# Antibody substitutions against an SH3 domain-containing protein

The target is an SH3 domain-containing protein: MVQGGRSEDVSNTNDTVSLQDIPEGSKVRLRSGAIAEVTANPRDGGWLFIRFLEHPDDPSKVGEDDMAFCTDVLAIV

The starting antibody Fv, numbered sequentially along each chain: VH: QVQLVQSGAEVKKPGASVKVSCKAFGYTFTDYVLHWVRQAPGQGLEWVGWIYPGNGLTKYAQKFQGRVTMTRDTSISTAYMELSRLRSDDTAVYYCARLKYYDGSFMLDVWGQGTMVTVSS VL: DIQMTQSPSSVSASVGDRVTIACRASQDIEYWLNWYQQRPGKAPQLLIYAASTLQSGVPSRFSGSGSGTDFTLTINSLQPEDFATYYCQQSFSSPVTFGGGTKLEIK

Folding the sequences together gives this model.
């Protein structure tokens, strides 16, 4: 989507990830470095609903639900 | 003609609970995240949490975890925020606001008129 | 979470003046910054999104600029209805966060 930064963690080249068609159950890497499972996709391209699987800066977030903006999503993993 | 209309002012005693409603008009209620934001007298905006009416998922600011519950009734396009164990520093205007994704940007484009909650002995 | 810092916290000005309000993000947010106007006793209203794009119906005397970490709201030729509190808000990463506000008062 709209994306200003580059990921150096998981992405191999691309600046943006299209959210429109990402299936529920997919895993994504976020700008924070977290890995999350997509729990719902409104399919408007702007955001995903996720559950954290890994969170490098705050492990207490693992298992929490959240919303990720398209600008938060670096890659499908 | 997108509009959010909130319930009226409340006066509560410490220890009570309050439930504020936010009814949506002019758009598909289940397609947009609603934020709850409060403002104590003379103070800035403080995020309370959000709800996605499409699936009922919520996220609360840590400060309110355990005291706030956000729900919705999709049959009447209405969101609710309930805050329990009220204290005097919960006195504030409580707003609901719609998060919209437009032109590549996220914005709180429509706000309710606010609900004053006064907590006093 | 991304912290947003506004300055000044208040400013006194006269009708016809030009006023500049600053907002700084704790990290690079590109240009994903919004401005809201809150008139006394009213809910906030979206004024500017994506740093510089005016919301529909907003007068051209309002302008926004900046990218990265430093942003500015400018009001040219203040009108009586412009005396309000202004909030910046980042929309780069969830959860959205607000600046502390800048109150614009009549001198």
């Amino acid at each position: 989507m709209v994306q200003g930064g580059r990921s150096e963690d998981v992405s191999n080249t691309n600046d943006t990830v299209s959210l429109q068609d990402i299936p529920e159950g997919s895993k994504v890497r976020l700008r924070s470095g977290a890995i999350a499972e997509v729990t719902a996709n409104p399919r408007d391209g702007g955001w995903l609903f996720i559950r954290f699987l890994e969170h490098p800066d705050d492990p207490s977030k693992v298992g929490e639900d959240d919303m990720a903006f398209c600008t938060d999503v670096l890659a499908i993993v | 003609q997108v509009q959010l209309v909130q319930s009226g002012a409340e006066v509560k005693k410490p220890g009570a609970s309050v439930k504020v409603s936010c009814k949506a008009f002019g758009y598909t209620f289940t397609d947009y995240v609603l934020h709850w934001v409060r403002q104590a007298p003379g103070q800035g905006l403080e995020w309370v949490g959000w709800i996605y009416p499409g699936n009922g998922l919520t996220k609360y600011a840590q400060k309110f975890q355990g005291r706030v519950t956000m729900t919705r009734d999709t049959s009447i396009s209405t969101a609710y925020m309930e805050l329990s164990r009220l204290r005097s520093d919960d006195t504030a205007v409580y707003y609901c606001a719609r998060l919209k994704y437009y032109d590549g940007s996220f914005m709180l484009d429509v706000w309710g008129q606010g609900t004053m909650v006064t907590v006093s002995s | 979470d991304i912290q947003m810092t506004q300055s000044p916290s208040s400013v006194s000005a006269s009708v016809g003046d030009r006023v500049t309000i600053a907002c700084r993000a704790s990290q690079d947010i590109e240009y994903w910054l919004n401005w809201y106007q809150q008139r006394p006793g009213k809910a906030p209203q979206l004024l500017i999104y994506a740093a510089s794009t005016l919301q529909s119906g907003v007068p051209s005397r309002f302008s926004g600029s900046g990218s990265g970490t430093d942003f500015t709201l400018t009001i040219n030729s203040l009108q009586p209805e412009d005396f309000a509190t202004y909030y910046c808000q980042q929309s780069f990463s969830s959860p959205v966060t607000f600046g502390g506000g800048t109150k614009l008062e009549i001198k």

Every structure and binding effect described here is computed rather than measured.

## The heavy-chain loops and CDR-L3

Problem: A mutant combines heavy-chain Leu57Trp, Lys59His and Phe106Trp with light-chain Ser94Val. On the target, Leu57 touches Phe49 and Asp65, Lys59 forms salt bridges with Glu64 and Asp66, and Phe106 rests against Gly46, Trp47 and Phe69. Ser94 touches target Phe69 and hydrogen-bonds to Met67 and Asp72. How does it compare with the start?

Solution: Predicted binding is weaker, and no reliable pose emerges. Mostly neutral histidine would replace the salt-bridging lysine poorly, though any of the four substitutions could be responsible.

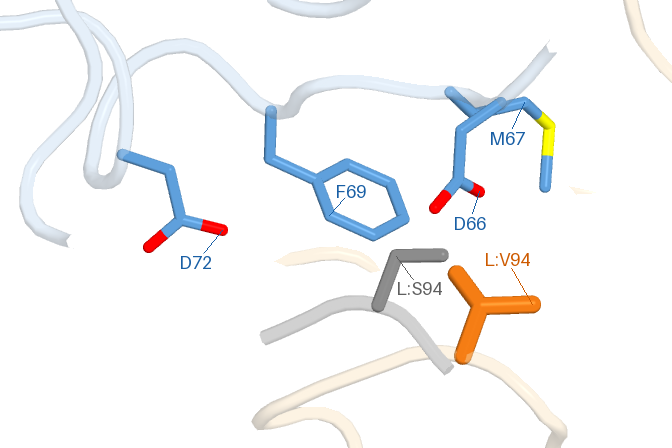
Light-chain Ser94Val, with the old side chain gray, the new one orange, and target Asp66, Met67, Phe69 and Asp72 blue. Dashes in these pictures mark polar contacts in a single prediction; only those that persist from model to model count as bonds in the text.

Problem: What follows from heavy-chain Asp31Gly, Leu57Ala and Phe106Tyr plus light-chain Val96Tyr? Asp31 grazes target Trp47, Leu57 lies against target Phe49 and Asp65, and both Phe106 and Val96 meet target Phe69.

Solution: The calculation disfavors this mutant and cannot place it with confidence. Alanine may give up packing, while two tyrosines may crowd target Phe69.

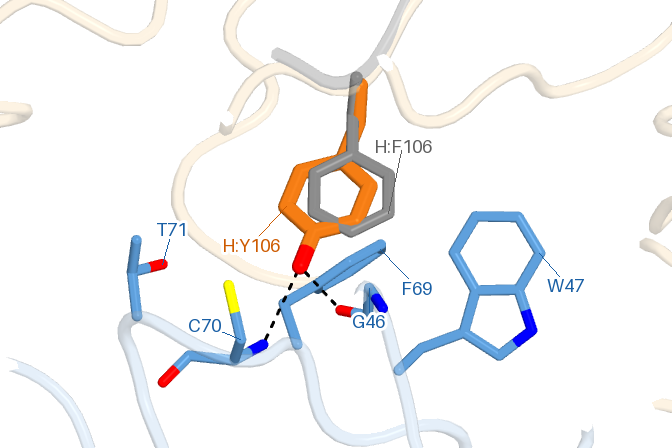
Heavy-chain Phe106Tyr beside target Gly46, Trp47 and Phe69.

Problem: Consider heavy-chain Val33Phe, Asn55Val and Lys59His with light-chain Ser94Tyr. Val33 sits against target strand residues Trp47, Phe49 and Met67, and Asn55 skims target Ala40 and Phe49. Lys59 and Ser94 supply the salt bridges and hydrogen bonds described above. What happens?

Solution: Predicted binding is far weaker, with no dependable pose, so the start remains the best design so far. Rings may not fit where valine and serine sit, and polar contacts are probably lost too.

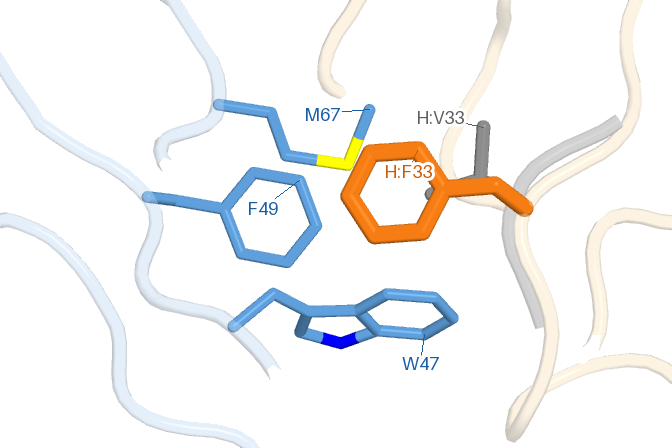
Heavy-chain Val33Phe, superimposed beside target Trp47, Phe49 and Met67.

Problem: Heavy-chain Tyr32Leu, Lys100Ile and Gly104Leu accompany light-chain Ser91Met. None of the three original heavy-chain residues contacts the target steadily, and Ser91 only brushes target Phe69. Do these positions matter?

Solution: The set is predicted to be helpful and becomes the best design so far. Heavy-chain Leu32 now rests on target Trp47, which Ile100 grazes, while Leu104 makes no lasting contact. Light-chain Met91 brushes target Phe69 and Thr71.

Elsewhere, heavy-chain Phe106 reaches target Cys70 and light-chain Trp32 reaches target Thr71, while heavy-chain Val33 and Leu99 lose target Met67 and Phe69, respectively. Extra nonpolar cover for target Trp47 may explain the gain, but no single substitution can be credited.

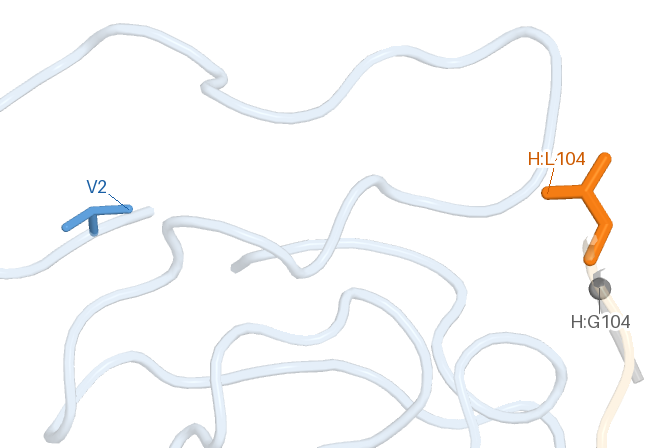
Heavy-chain Gly104Leu, shown with target Val2.

## Around target Phe69 and Asp72

Problem: Light-chain Ser93 hydrogen-bonds to Asp72 in a target helix. How does Ser93Lys fare opposite this acid?

Solution: It is predicted to be very harmful, and its placement is uncertain. Although opposite charges attract, lysine is probably too long to reproduce serine's close hydrogen bond.

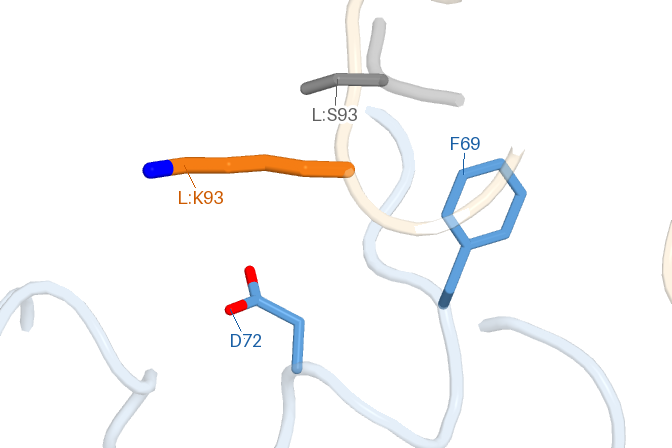
Light-chain Ser93Lys with target Phe69 and Asp72.

Problem: Heavy-chain Phe106Gly removes a ring that contacts target Gly46, Trp47, Phe69 and Cys70. What is the effect?

Solution: The calculation strongly disfavors it and finds no trustworthy pose. Glycine probably leaves a hollow beside the two target aromatics and may loosen CDR-H3.

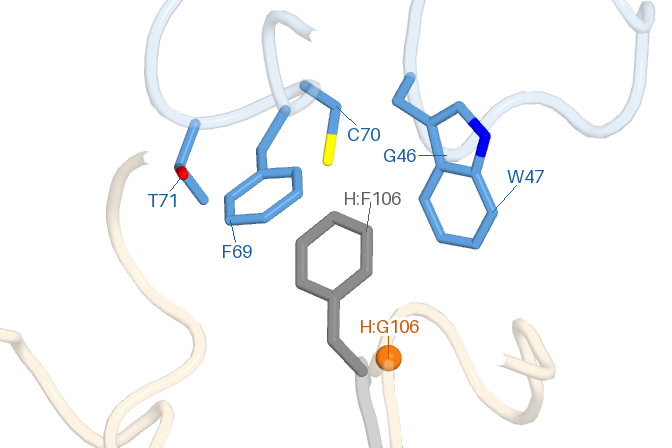
Heavy-chain Phe106Gly with target Gly46, Trp47, Phe69 and Cys70.

Problem: Light-chain Val96 leans on target Phe69. What does the extra carbon of Val96Leu do?

Solution: Predicted binding is weaker. Leucine still meets target Phe69, but heavy-chain Tyr101 loses target Cys70, suggesting that the longer side chain shifts the surrounding fit.

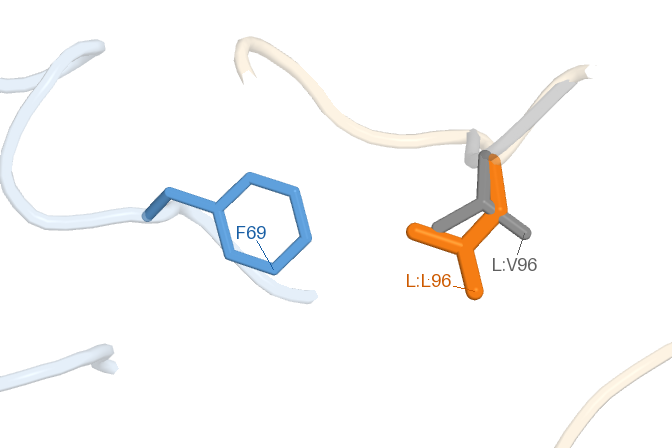
Light-chain Val96Leu, superimposed beside target Phe69.

Problem: Heavy-chain Tyr101Ala and Phe106Asp join light-chain Phe92His and Ser93Ile. Tyr101 covers target Gly45, Gly46, Trp47 and Cys70, overlapping the patch under Phe106. Phe92 contacts target Arg31 and Thr71, and Ser93 bonds to target Asp72. How does this mutant rank?

Solution: It is strongly disfavored by the calculation, without a reliable pose. Lost aromatic packing, a charge beside nonpolar rings and a missing hydroxyl are all plausible causes that cannot be separated here.

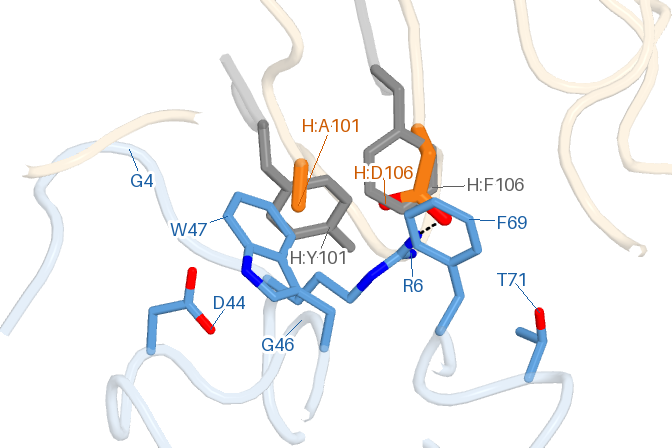
Heavy-chain Tyr101Ala and Phe106Asp with target Asp44, Gly46, Trp47 and Phe69.

## The target's strands and their surroundings

Problem: What about heavy-chain Val33Tyr and Trp50Tyr with light-chain Phe92Tyr and Val96Leu? Val33 touches target Trp47 and Phe49, and Trp50 spans target Phe49, Asp66 and Met67. Phe92 lies against target Arg31 and Thr71, and Val96 against target Phe69.

Solution: Predicted binding is much weaker, and the geometry is unresolved. Val96Leu is already disfavored alone. In the heavy chain, tyrosine may also overfill position 33 and cover less than tryptophan at 50.

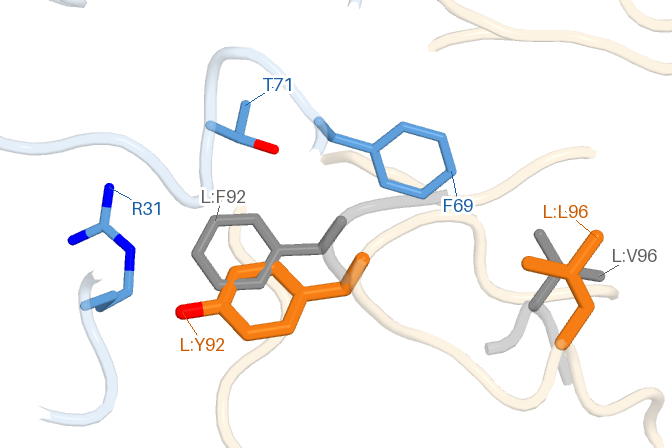
Light-chain Phe92Tyr and Val96Leu, superimposed beside target Arg31, Phe69 and Thr71.

Problem: Heavy-chain Phe106Ile puts a branched aliphatic side chain where the ring meets target Gly46, Trp47, Phe69 and Cys70. How does the exchange turn out?

Solution: The calculation favors it, making this the best design so far. Ile106 keeps only target Trp47 and Phe69. Heavy-chain Tyr101 trades target Trp47 and Cys70 for Asp44, while light-chain Trp32 gains target Cys70 and light-chain Met91 settles against target Phe69. Given the glycine result, the site seems to need nonpolar bulk, with compact isoleucine letting its neighbors fit better.

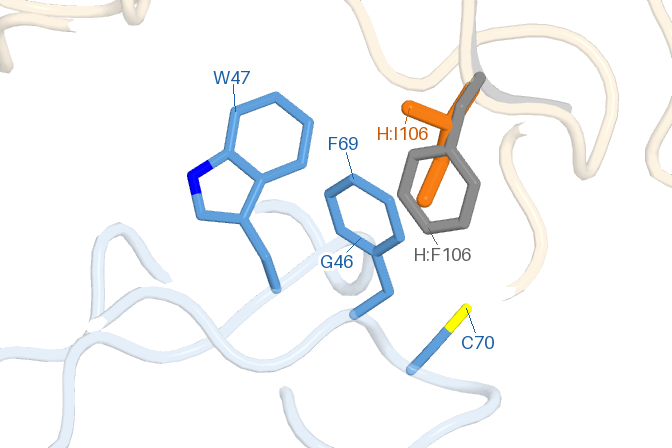
Heavy-chain Phe106Ile, superimposed beside target Gly46, Trp47, Phe69 and Cys70.

Problem: Heavy-chain Trp50 lies across target Phe49, Asp66 and Met67. What does Trp50Arg do on this partly acidic surface?

Solution: The substitution is predicted to be very harmful, and no convincing pose results. Any attraction to target Asp66 apparently cannot replace a broad ring against the neighboring nonpolar side chains.

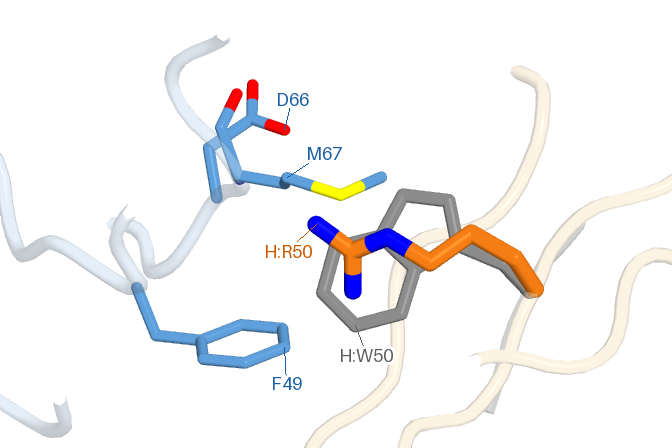
Heavy-chain Trp50Arg, superimposed beside target Phe49, Asp66 and Met67.

Problem: Take heavy-chain Val33Gly and Lys59Phe with light-chain Met91Leu and Ser93Arg. Val33 contacts target Trp47 and Phe49, while Lys59 pairs with target Glu64 and Asp66 and bonds to the Asp65 backbone. Met91 touches target Phe69, and Ser93 bonds to target Asp72. What is the result?

Solution: Far weaker binding is predicted, and the new contacts cannot be assigned. Phenylalanine cannot form salt bridges, glycine gives up packing, and arginine may share lysine's difficulty at light-chain position 93.

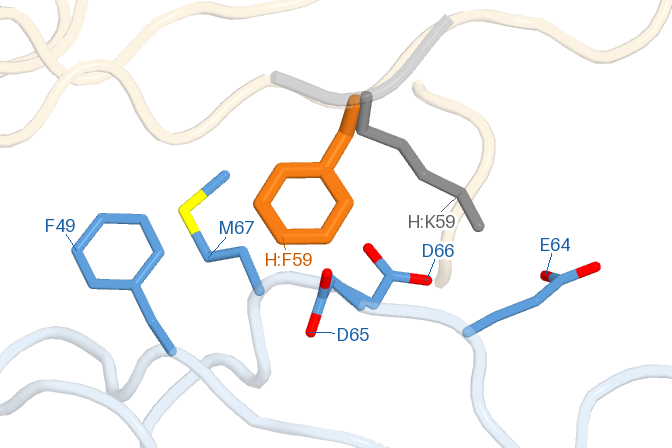
Heavy-chain Lys59Phe, superimposed beside target Glu64, Asp65 and Asp66.

## CDR-L3 and CDR-H3

Problem: Light-chain Phe92 rests on target Arg31 and Thr71, and its backbone hydrogen-bonds to the threonine. How does Phe92Lys compare?

Solution: It is predicted to be harmful. Those contacts survive, but the new positive charge lies near target Arg31, and light-chain Trp32 loses target Cys70. Repulsion is a likely cause.

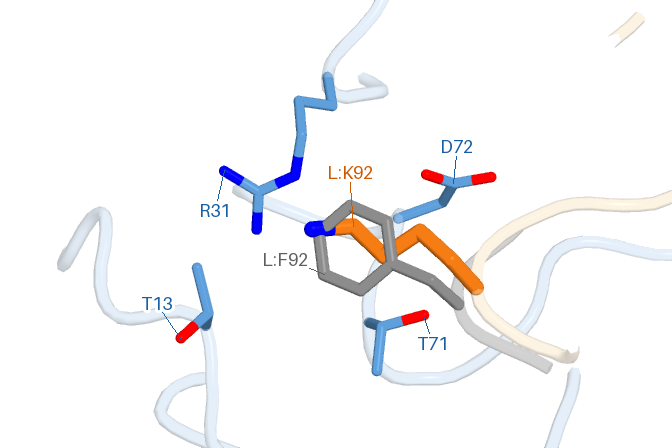
Light-chain Phe92Lys with target Arg31, Thr71 and Asp72.

Problem: Light-chain Met91 sits against target Phe69. What happens when Met91Ser restores the starting residue?

Solution: Predicted binding is much stronger, and this becomes the best design so far. Serine only grazes target Phe69 and Thr71, but heavy-chain Leu99 regains its contact with target Phe69. Methionine may have crowded this spot, which suggests that a favored group of substitutions can conceal a costly member.

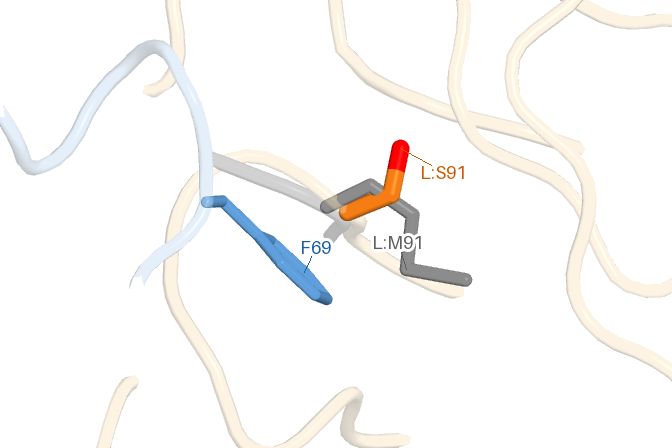
Light-chain Met91Ser beside target Phe69.

Problem: Heavy-chain Tyr101 lies along the target loop of Asp44, Gly45 and Gly46. What comes of Tyr101Gln?

Solution: The calculation disfavors it. Glutamine retains only target Gly46, and light-chain Trp32 loses target Cys70. A flat ring probably covers the exposed glycine backbone better than a flexible amide side chain.

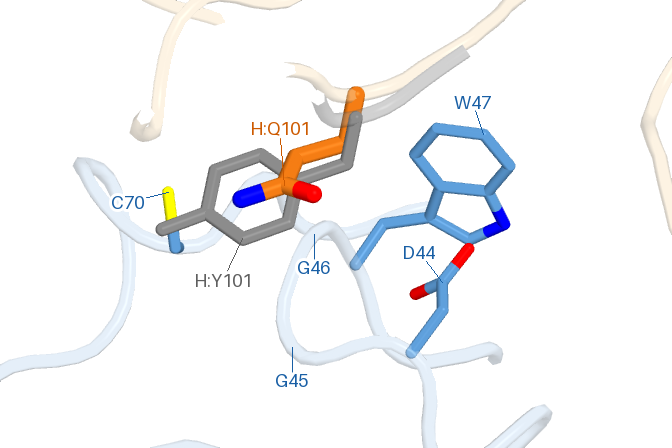
Heavy-chain Tyr101Gln with target Asp44, Gly45 and Gly46.

## The whole interface

The best design overall: VH: QVQLVQSGAEVKKPGASVKVSCKAFGYTFTDLVLHWVRQAPGQGLEWVGWIYPGNGLTKYAQKFQGRVTMTRDTSISTAYMELSRLRSDDTAVYYCARLIYYDLSIMLDVWGQGTMVTVSS VL: DIQMTQSPSSVSASVGDRVTIACRASQDIEYWLNWYQQRPGKAPQLLIYAASTLQSGVPSRFSGSGSGTDFTLTINSLQPEDFATYYCQQSFSSPVTFGGGTKLEIK

It carries heavy-chain Tyr32Leu, Lys100Ile, Gly104Leu and Phe106Ile with the starting light chain. Its interface is modeled with confidence, and its predicted binding is far stronger than that of the start.

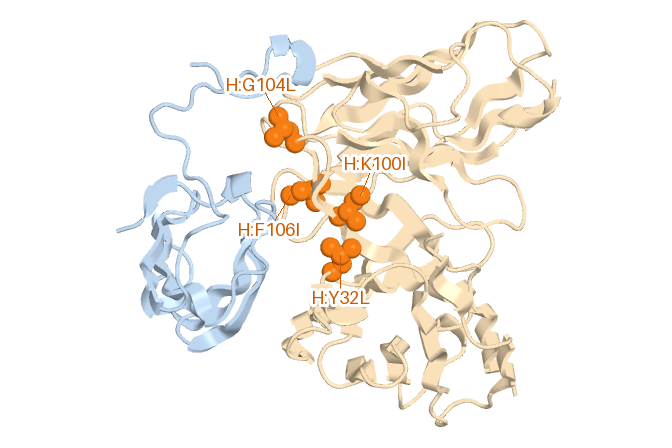
The final complex, with the target pale blue, the antibody pale orange and side chains that differ from the start as orange spheres.

The predictions favor closely fitted nonpolar cover for target Trp47, Phe49, Met67 and Phe69. It comes from heavy-chain Val33, Trp50, Tyr52, Leu57, Leu99 and Ile106, together with light-chain Val96. Size matters: isoleucine is preferred to phenylalanine or glycine at heavy-chain 106, valine to leucine at light-chain 96, and serine to methionine at light-chain 91.

Around that core, they favor aromatic rings at heavy-chain 101, over the target's glycine loop, and at light-chain 92, beside target Arg31. Light-chain Ser93 provides a short hydrogen-bonding partner for target Asp72. The best design also keeps heavy-chain Lys59 against target Glu64 and Asp66 and a small light-chain Ser94, although neither is varied alone.

The calculations argue against emptying or overfilling the core, and against positive charges at heavy-chain 50 or light-chain 92 and 93, even where a target acid lies nearby.